# Shaping a nanobody against fission yeast Otu1

The target is the OTU domain of the putative ubiquitin thioesterase Otu1 from Schizosaccharomyces pombe.

Target sequence: IALRVMPDDNSCLFRALSKPLGFSPYELREIVANQVLSNPDIYSTAILGKPSIEYASWIRKETSWGGYIELSILSSHFGVEICSVDVKTGRVDSYNPQPATGQRTYIVYSGIHYDLAALA

Starting nanobody, numbered sequentially along the chain: EVQLVESGGGVVQPGRSLRLSCAASGFSLRFYPMHWVRQAPGKGLEWIGNIISPRMKNYNPSLKSLVTISRDDSTNTLYLQMNSLRAEDTAIYYCARIVNIGGTSSLDYWGKGTLVTVSS

In silico complex, binder last:
Amino acid sequence: IALRVMPDDNSCLFRALSKPLGFSPYELREIVANQVLSNPDIYSTAILGKPSIEYASWIRKETSWGGYIELSILSSHFGVEICSVDVKTGRVDSYNPQPATGQRTYIVYSGIHYDLAALA
Amino acid sequence: EVQLVESGGGVVQPGRSLRLSCAASGFSLRFYPMHWVRQAPGKGLEWIGNIISPRMKNYNPSLKSLVTISRDDSTNTLYLQMNSLRAEDTAIYYCARIVNIGGTSSLDYWGKGTLVTVSS
């Protein structure tokens, strides 16, 4: 996976998820913002580092870097596992490893990994 | 005011096909994972499948060859196509918007269901 620290593109995280999910980076930022605004008890200032209203405005900007908060929100919202592979260390962080959407389903989700492996 | 209204149920002969509809209002269907679930008389809930994003669908492996989930974003309507119906497919069929938020709670919206009776 080439999500190796989103080096030069502030939308790198969202661009990497755009292809497997079928949403634009803009749409993914909007989904995150709306989830933060709809659930202020969960996404508190203590977790976000700023009030939920300010965070939502911040993440909507193309200049704002996405991180683990955004991966957590998107994996939960869509009920899919998102794996982040650090290409330098091989470390894998998994978000939503057991989706809570009801009956068990086999979601082999690594769309970014699959696409990047095909290019490598 | 999220609302989900299923329709298209009724009595149908074995071997026939049937398409169920789920009209959504109060939200845009495109941006939310949507599920079909059924409950046969005297039995628990059985997950049929979902459509998570424009590019991702998942199906119960035991039903995969018999059902197709689709949606029409322009009419905000979710569909379940069922083929080669059998008596054991007699059930109340529900559409649902099921989202796990932050791992602490889920925000579930369910329709009232539509009855499908497969009888000769």

All structures and binding outcomes here are computed, reflecting how a structure prediction judges the interface rather than any measurement.

## 1. Positions 101 to 103

The first variant changes the binder's CDR3 loop: I to T at position 101, G to I at 102 and G to F at 103. I101 rests against target N39 and I42, while the glycines only graze the surface around target S76.

The variant is predicted to bind more weakly than the starting design, which remains the incumbent. It cannot be placed reliably on the target, so the cause is uncertain, though replacing two glycines may restrict the loop.

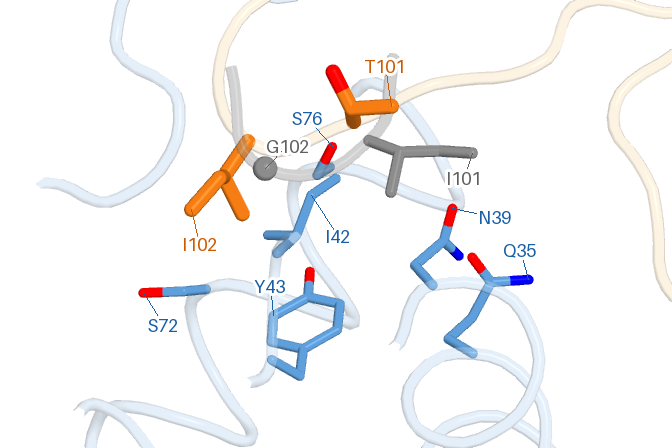
I to T at position 101 and G to I at 102 near target N39, I42 and S76, with old side chains gray, new ones orange and target residues blue. Only one of the repeated predictions is pictured each time, with dashes for its possible hydrogen bonds; the discussion ignores those that don't recur across predictions.

## 2. Position 56

The mutation is M to V at position 56, where the CDR2 methionine lies against target L21.

This is expected to hurt, and methionine stays. No dependable binding geometry emerges, but a short, branched valine plausibly lacks the reach of methionine toward this hydrophobic surface.

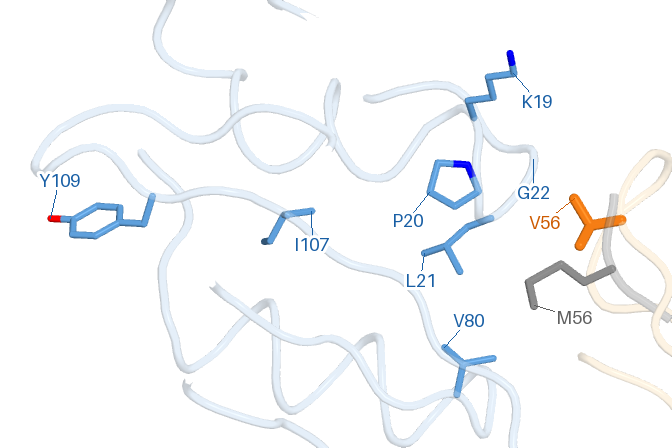
M to V at position 56, with target P20, L21 and V80.

## 3. Positions 31, 32, 33 and 55

This variant combines F to W at position 31, Y to S at 32, P to L at 33 and R to E at 55. In CDR1, F31 contacts target F23, E27 and I31, and its backbone hydrogen-bonds to target H77. Y32 and P33 meet target H77 and F78, respectively. In CDR2, R55 hydrogen-bonds to the backbone of target K19 and touches G22.

The result is expected to be a weaker binder and is dropped. Its placement is uncertain; disturbing three neighbours on a largely aromatic patch is one possible cause.

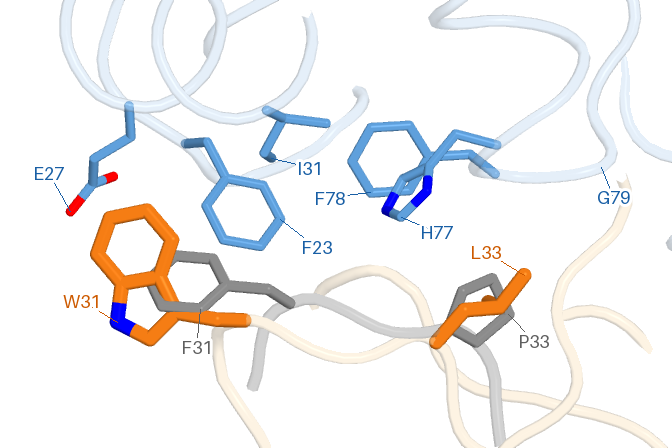
F to W at position 31 and P to L at 33, with target F23, I31, H77 and F78.

## 4. Positions 33, 57 and 104

P to L at position 33 now accompanies K to T at 57 in CDR2 and T to G at 104 in CDR3. Of the old residues, only P33 makes steady contact, with target F78.

Binding is predicted to weaken, so the incumbent stands. No trustworthy new contacts can be read. Leucine 33 is a suspect, being shared with the previous variant, but it is not tested alone.

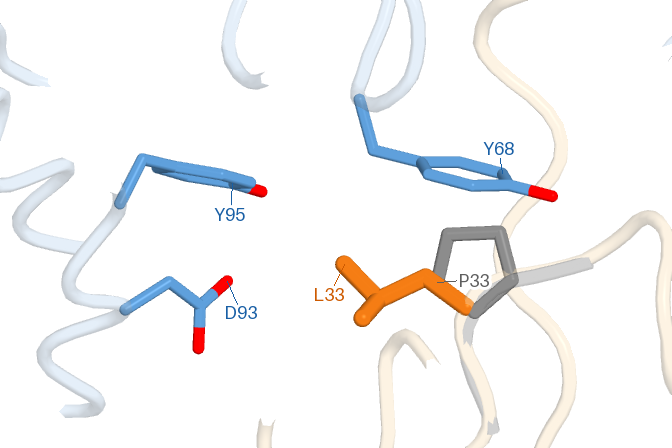
P to L at position 33, with the old binder overlaid on the new pose near target Y68, D93 and Y95.

## 5. Position 58

The mutation is N to A at position 58 in CDR2, where asparagine has no persistent partner on the target.

The variant is predicted to bind far more tightly and becomes the incumbent. A58 sits against target Q103. Binder P33 gains contact with target T101, while binder N50 and R30 form hydrogen bonds to the target backbone at T101 and G22. A few interactions lapse, including the bond from binder S53 to target L21. The smaller side chain probably lets CDR2 settle closer to the Q103 strand, adjusting the wider interface.

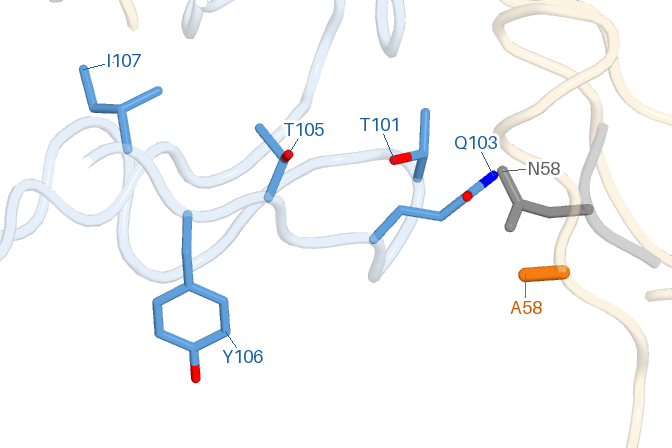
N to A at position 58, with target T101, Q103 and T105.

## 6. Positions 52, 99, 101 and 102

The mutations are I to V at position 52, V to T at 99, I to T at 101 and G to I at 102. In CDR2, I52 contacts target F78, V80, T101 and Q103. In CDR3, V99 brushes target H77, I101 meets target N39 and I42, and the G102 backbone hydrogen-bonds to target S76.

Together they are expected to help, and all four are carried forward. T99 hydrogen-bonds to the target backbone at S76, H77 and G79, and I102 leans on target Y43. V52 keeps its predecessor's partners except Q103, binder T101 only skims target S76, and M56 gains target V80. The new hydroxyl at 99 is a plausible contributor, although this variant cannot separate the effects.

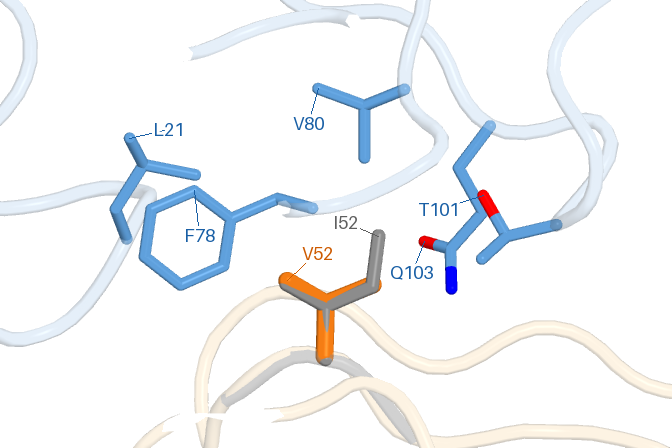
I to V at position 52, with target F78, V80, T101 and Q103.

## 7. Position 55

R to E at position 55 reverses the charge of a CDR2 residue lying against target K19.

Predicted binding is essentially unchanged, and the incumbent keeps arginine. E55 also touches K19, while binder T101 gains hydrogen bonds to target S76 and binder N100 reaches target N96. Glutamate beside lysine looks attractive, but no salt bridge appears.

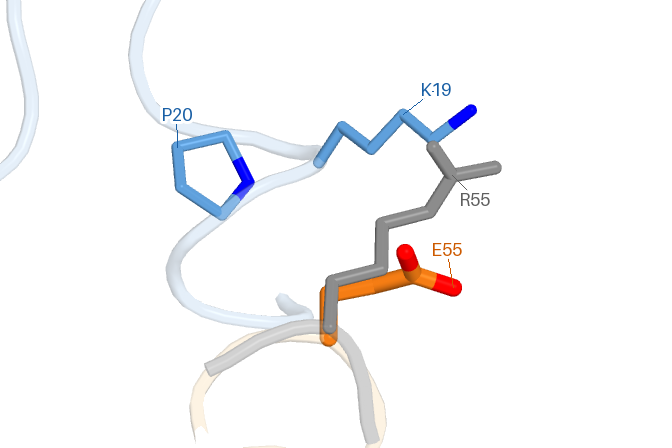
R to E at position 55, with target K19 and P20.

## 8. Positions 30, 33, 50 and 102

This variant carries R to M at position 30, P to I at 33, N to Q at 50 and I to N at 102. R30 contacts target F23 and forms a salt bridge with E27, and P33 touches target F78 and T101. N50 hydrogen-bonds to target Q103 and the backbone of target T101, while I102 meets target Y43.

The combination is expected to hurt badly and is discarded. With no reliable arrangement to inspect, one can only suggest that isoleucine crowds position 33 or that the longer glutamine misplaces the amide at 50.

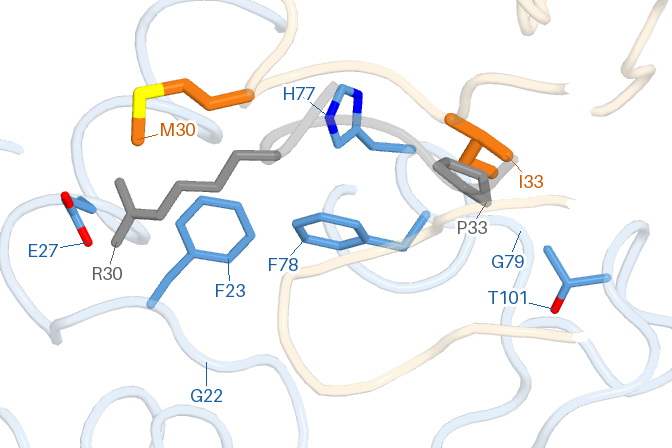
P to I at position 33 and R to M at 30, with target F23, E27, F78 and T101.

## 9. Positions 33, 55, 57 and 105

Here the mutations are P to N at position 33, R to G at 55, K to I at 57 and S to R at 105. P33 adjoins target F78 and T101, R55 touches target K19, and the K57 backbone hydrogen-bonds to target Q103. S105 in CDR3 has no lasting contact.

This is expected to be a much weaker binder, and nothing is retained. The complex is too uncertain to explain why, though a polar amide may fit poorly beside target F78.

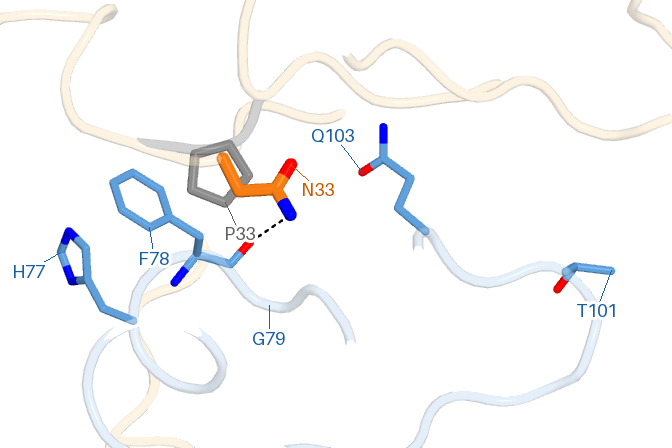
P to N at position 33, with target H77, F78 and T101.

## 10. Position 99

T to V at position 99 restores the original residue, swapping a hydroxyl for a methyl. The threonine hydrogen-bonds to the target backbone at S76, H77 and G79.

The variant is predicted to bind more weakly, so threonine stays. Valine makes no steady contact, and binder Y32 loses target H77, although I102 gains target I42. Since the two side chains have similar shapes, the hydroxyl is probably what suits this stretch of backbone.

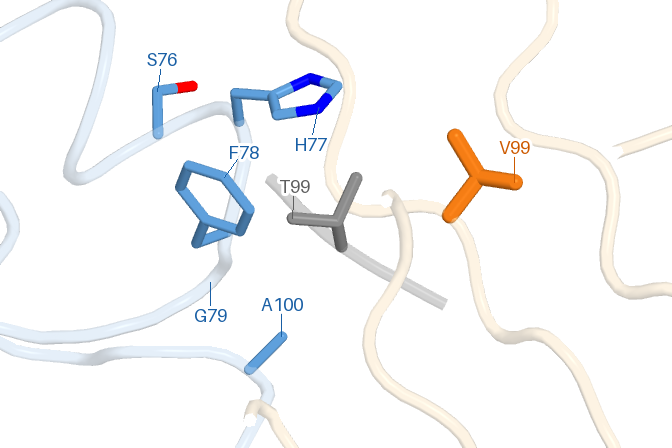
T to V at position 99, with target S76, H77 and G79.

## 11. Position 30, methionine

R to M at position 30 now appears alone, replacing the CDR1 arginine that lies on target F23 and pairs with E27.

The mutation is expected to make little difference and is not adopted. Methionine keeps the F23 contact without the salt bridge. Elsewhere, binder I102 meets target I42 and binder S105 hydrogen-bonds to target Q35. The charge seems dispensable when a long, flexible chain still covers the ring.

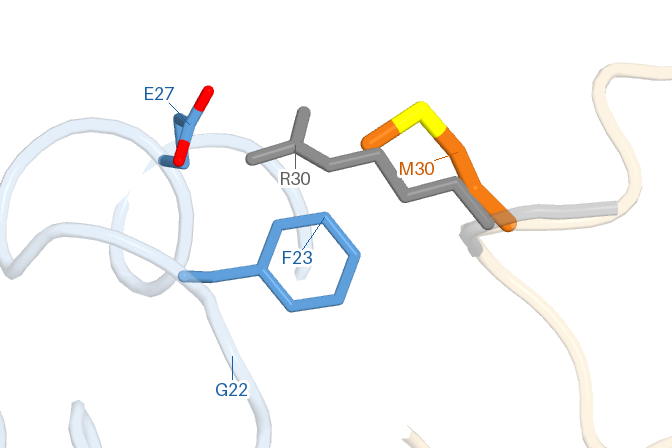
R to M at position 30, with target G22, F23 and E27.

## 12. Positions 33, 53 and 99

This variant joins P to Q at position 33, S to M at 53 and T to A at 99. P33 contacts target F78 and T101. S53 touches target L21 and hydrogen-bonds to the P20 backbone, while T99 bonds to the target backbone around H77.

Much weaker binding is predicted, leaving the incumbent in place. No convincing pose is found. Removing two hydroxyls that engage the target backbone could contribute, as could added bulk at 33 and 53.

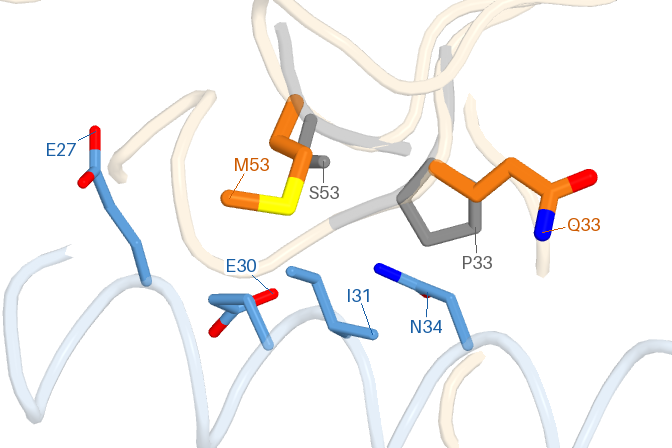
S to M at position 53 and P to Q at 33, with the old binder overlaid on the new pose near target E27, E30, I31 and N34.

## 13. Positions 52, 58 and 100

Two reversions, V to I at position 52 and A to N at 58, accompany N to K at 100. V52 contacts target F78, V80 and T101, and A58 meets target Q103. N100 in CDR3 nestles against target S76, P99 and A100, hydrogen-bonding to N96 and the A100 backbone.

The set is expected to hurt greatly and is not kept. The binder shifts: K100 reaches target Q35 and Y43, I52 makes only glancing contact, and binder P33 and N50 lose target T101. N58 does hydrogen-bond to target Q103, but the three larger side chains together appear to unseat the earlier fit.

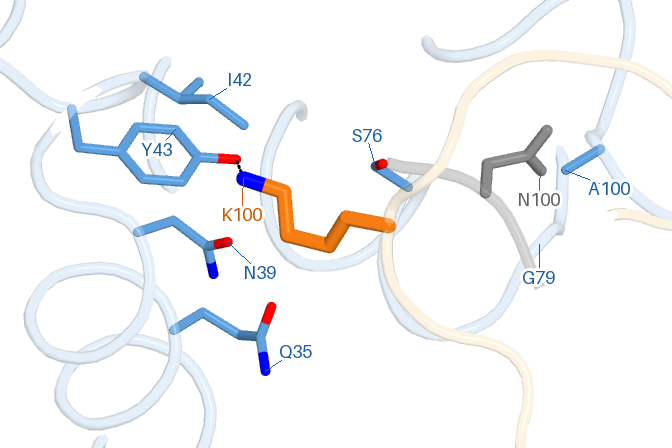
N to K at position 100, with target Q35, Y43, S76 and A100.

## 14. Position 30, isoleucine

R to I at position 30 again replaces the partner of target F23 and E27.

The variant is expected to be a weaker binder, and arginine remains. I30 still touches F23, and binder N100 and I102 gain target N96 and I42, so the contacts do not explain the decline. Methionine also lacks the salt bridge, which suggests that isoleucine's shorter, branched shape is the difficulty.

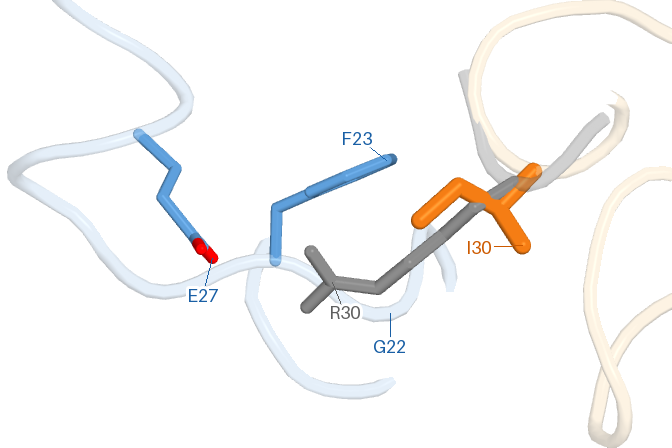
R to I at position 30, with target G22, F23 and E27.

## 15. Positions 33, 55 and 57

The mutations are P to A at position 33, R to E at 55 and K to I at 57. P33 rests on target F78 and T101, R55 touches target K19, and the K57 backbone hydrogen-bonds to target Q103.

The variant is predicted to bind more tightly and replaces the incumbent. A33 only brushes proline's partners, E55 contacts target K19 and P20, and I57 preserves the backbone bond. Binder N100 gains target N96, and binder T101 pairs backbone to backbone with target S76. Similar CDR3 gains accompany E55 alone without predicted benefit, so the advantage may involve A33, I57 or the combination.

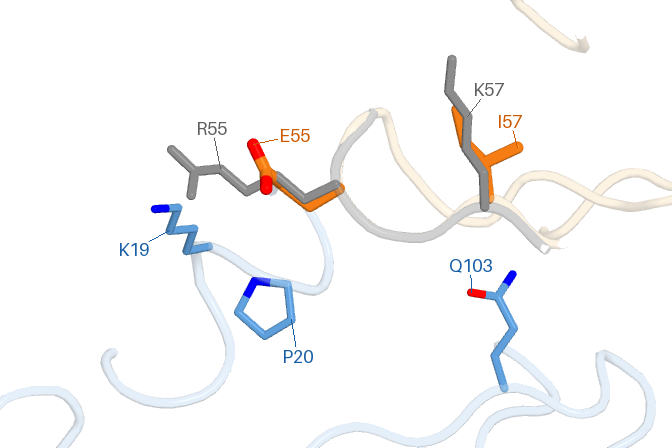
R to E at position 55 and K to I at 57, with target K19, P20 and Q103.

## What the predictions favor

Variant 15 is the best design overall and is predicted to bind far more tightly than the start.

Final sequence: EVQLVESGGGVVQPGRSLRLSCAASGFSLRFYAMHWVRQAPGKGLEWIGNIVSPEMIAYNPSLKSLVTISRDDSTNTLYLQMNSLRAEDTAIYYCARITNTIGTSSLDYWGKGTLVTVSS

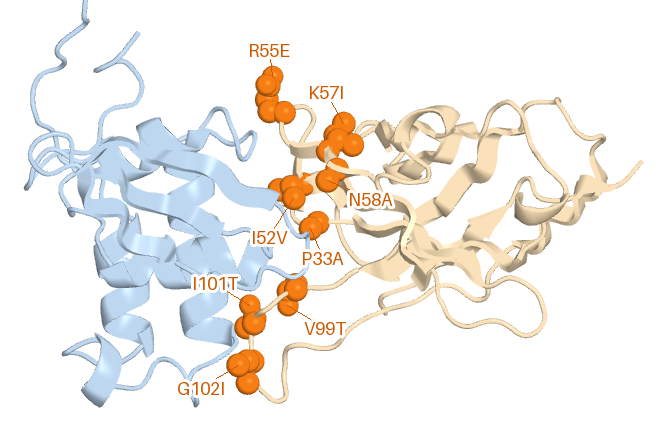
The final complex, with the target pale blue, the binder pale orange and side chains that differ from the start as orange spheres.

The predictions favor hydrophobic cover for two target patches. Binder F31 and Y32 supply aromatic rings around target F23, I31 and H77, supported by a long, flexible arginine or methionine at 30. Binder V52 and M56 cover the surface around target F78 and V80. Beside target Q103, alanine at binder position 58 gives the clearest predicted gain from a single mutation.

Compact polar residues supply hydrogen bonds, often to target backbone: binder N50 to target T101 and Q103, S53 to target P20, and N100 to target S76, N96, Q98 and A100. Binder S105 and S106 engage target N39. Threonine is favored over valine at 99, although in the final model it rests on target H77 without its earlier hydrogen bonds. Position 55 accepts either charge.

The predictions disfavor isoleucine at 30, valine at 56 or 99, and asparagine at 58. Larger residues at 33, 50, 53 and 100 also warrant caution, though that evidence comes only from variants with several mutations.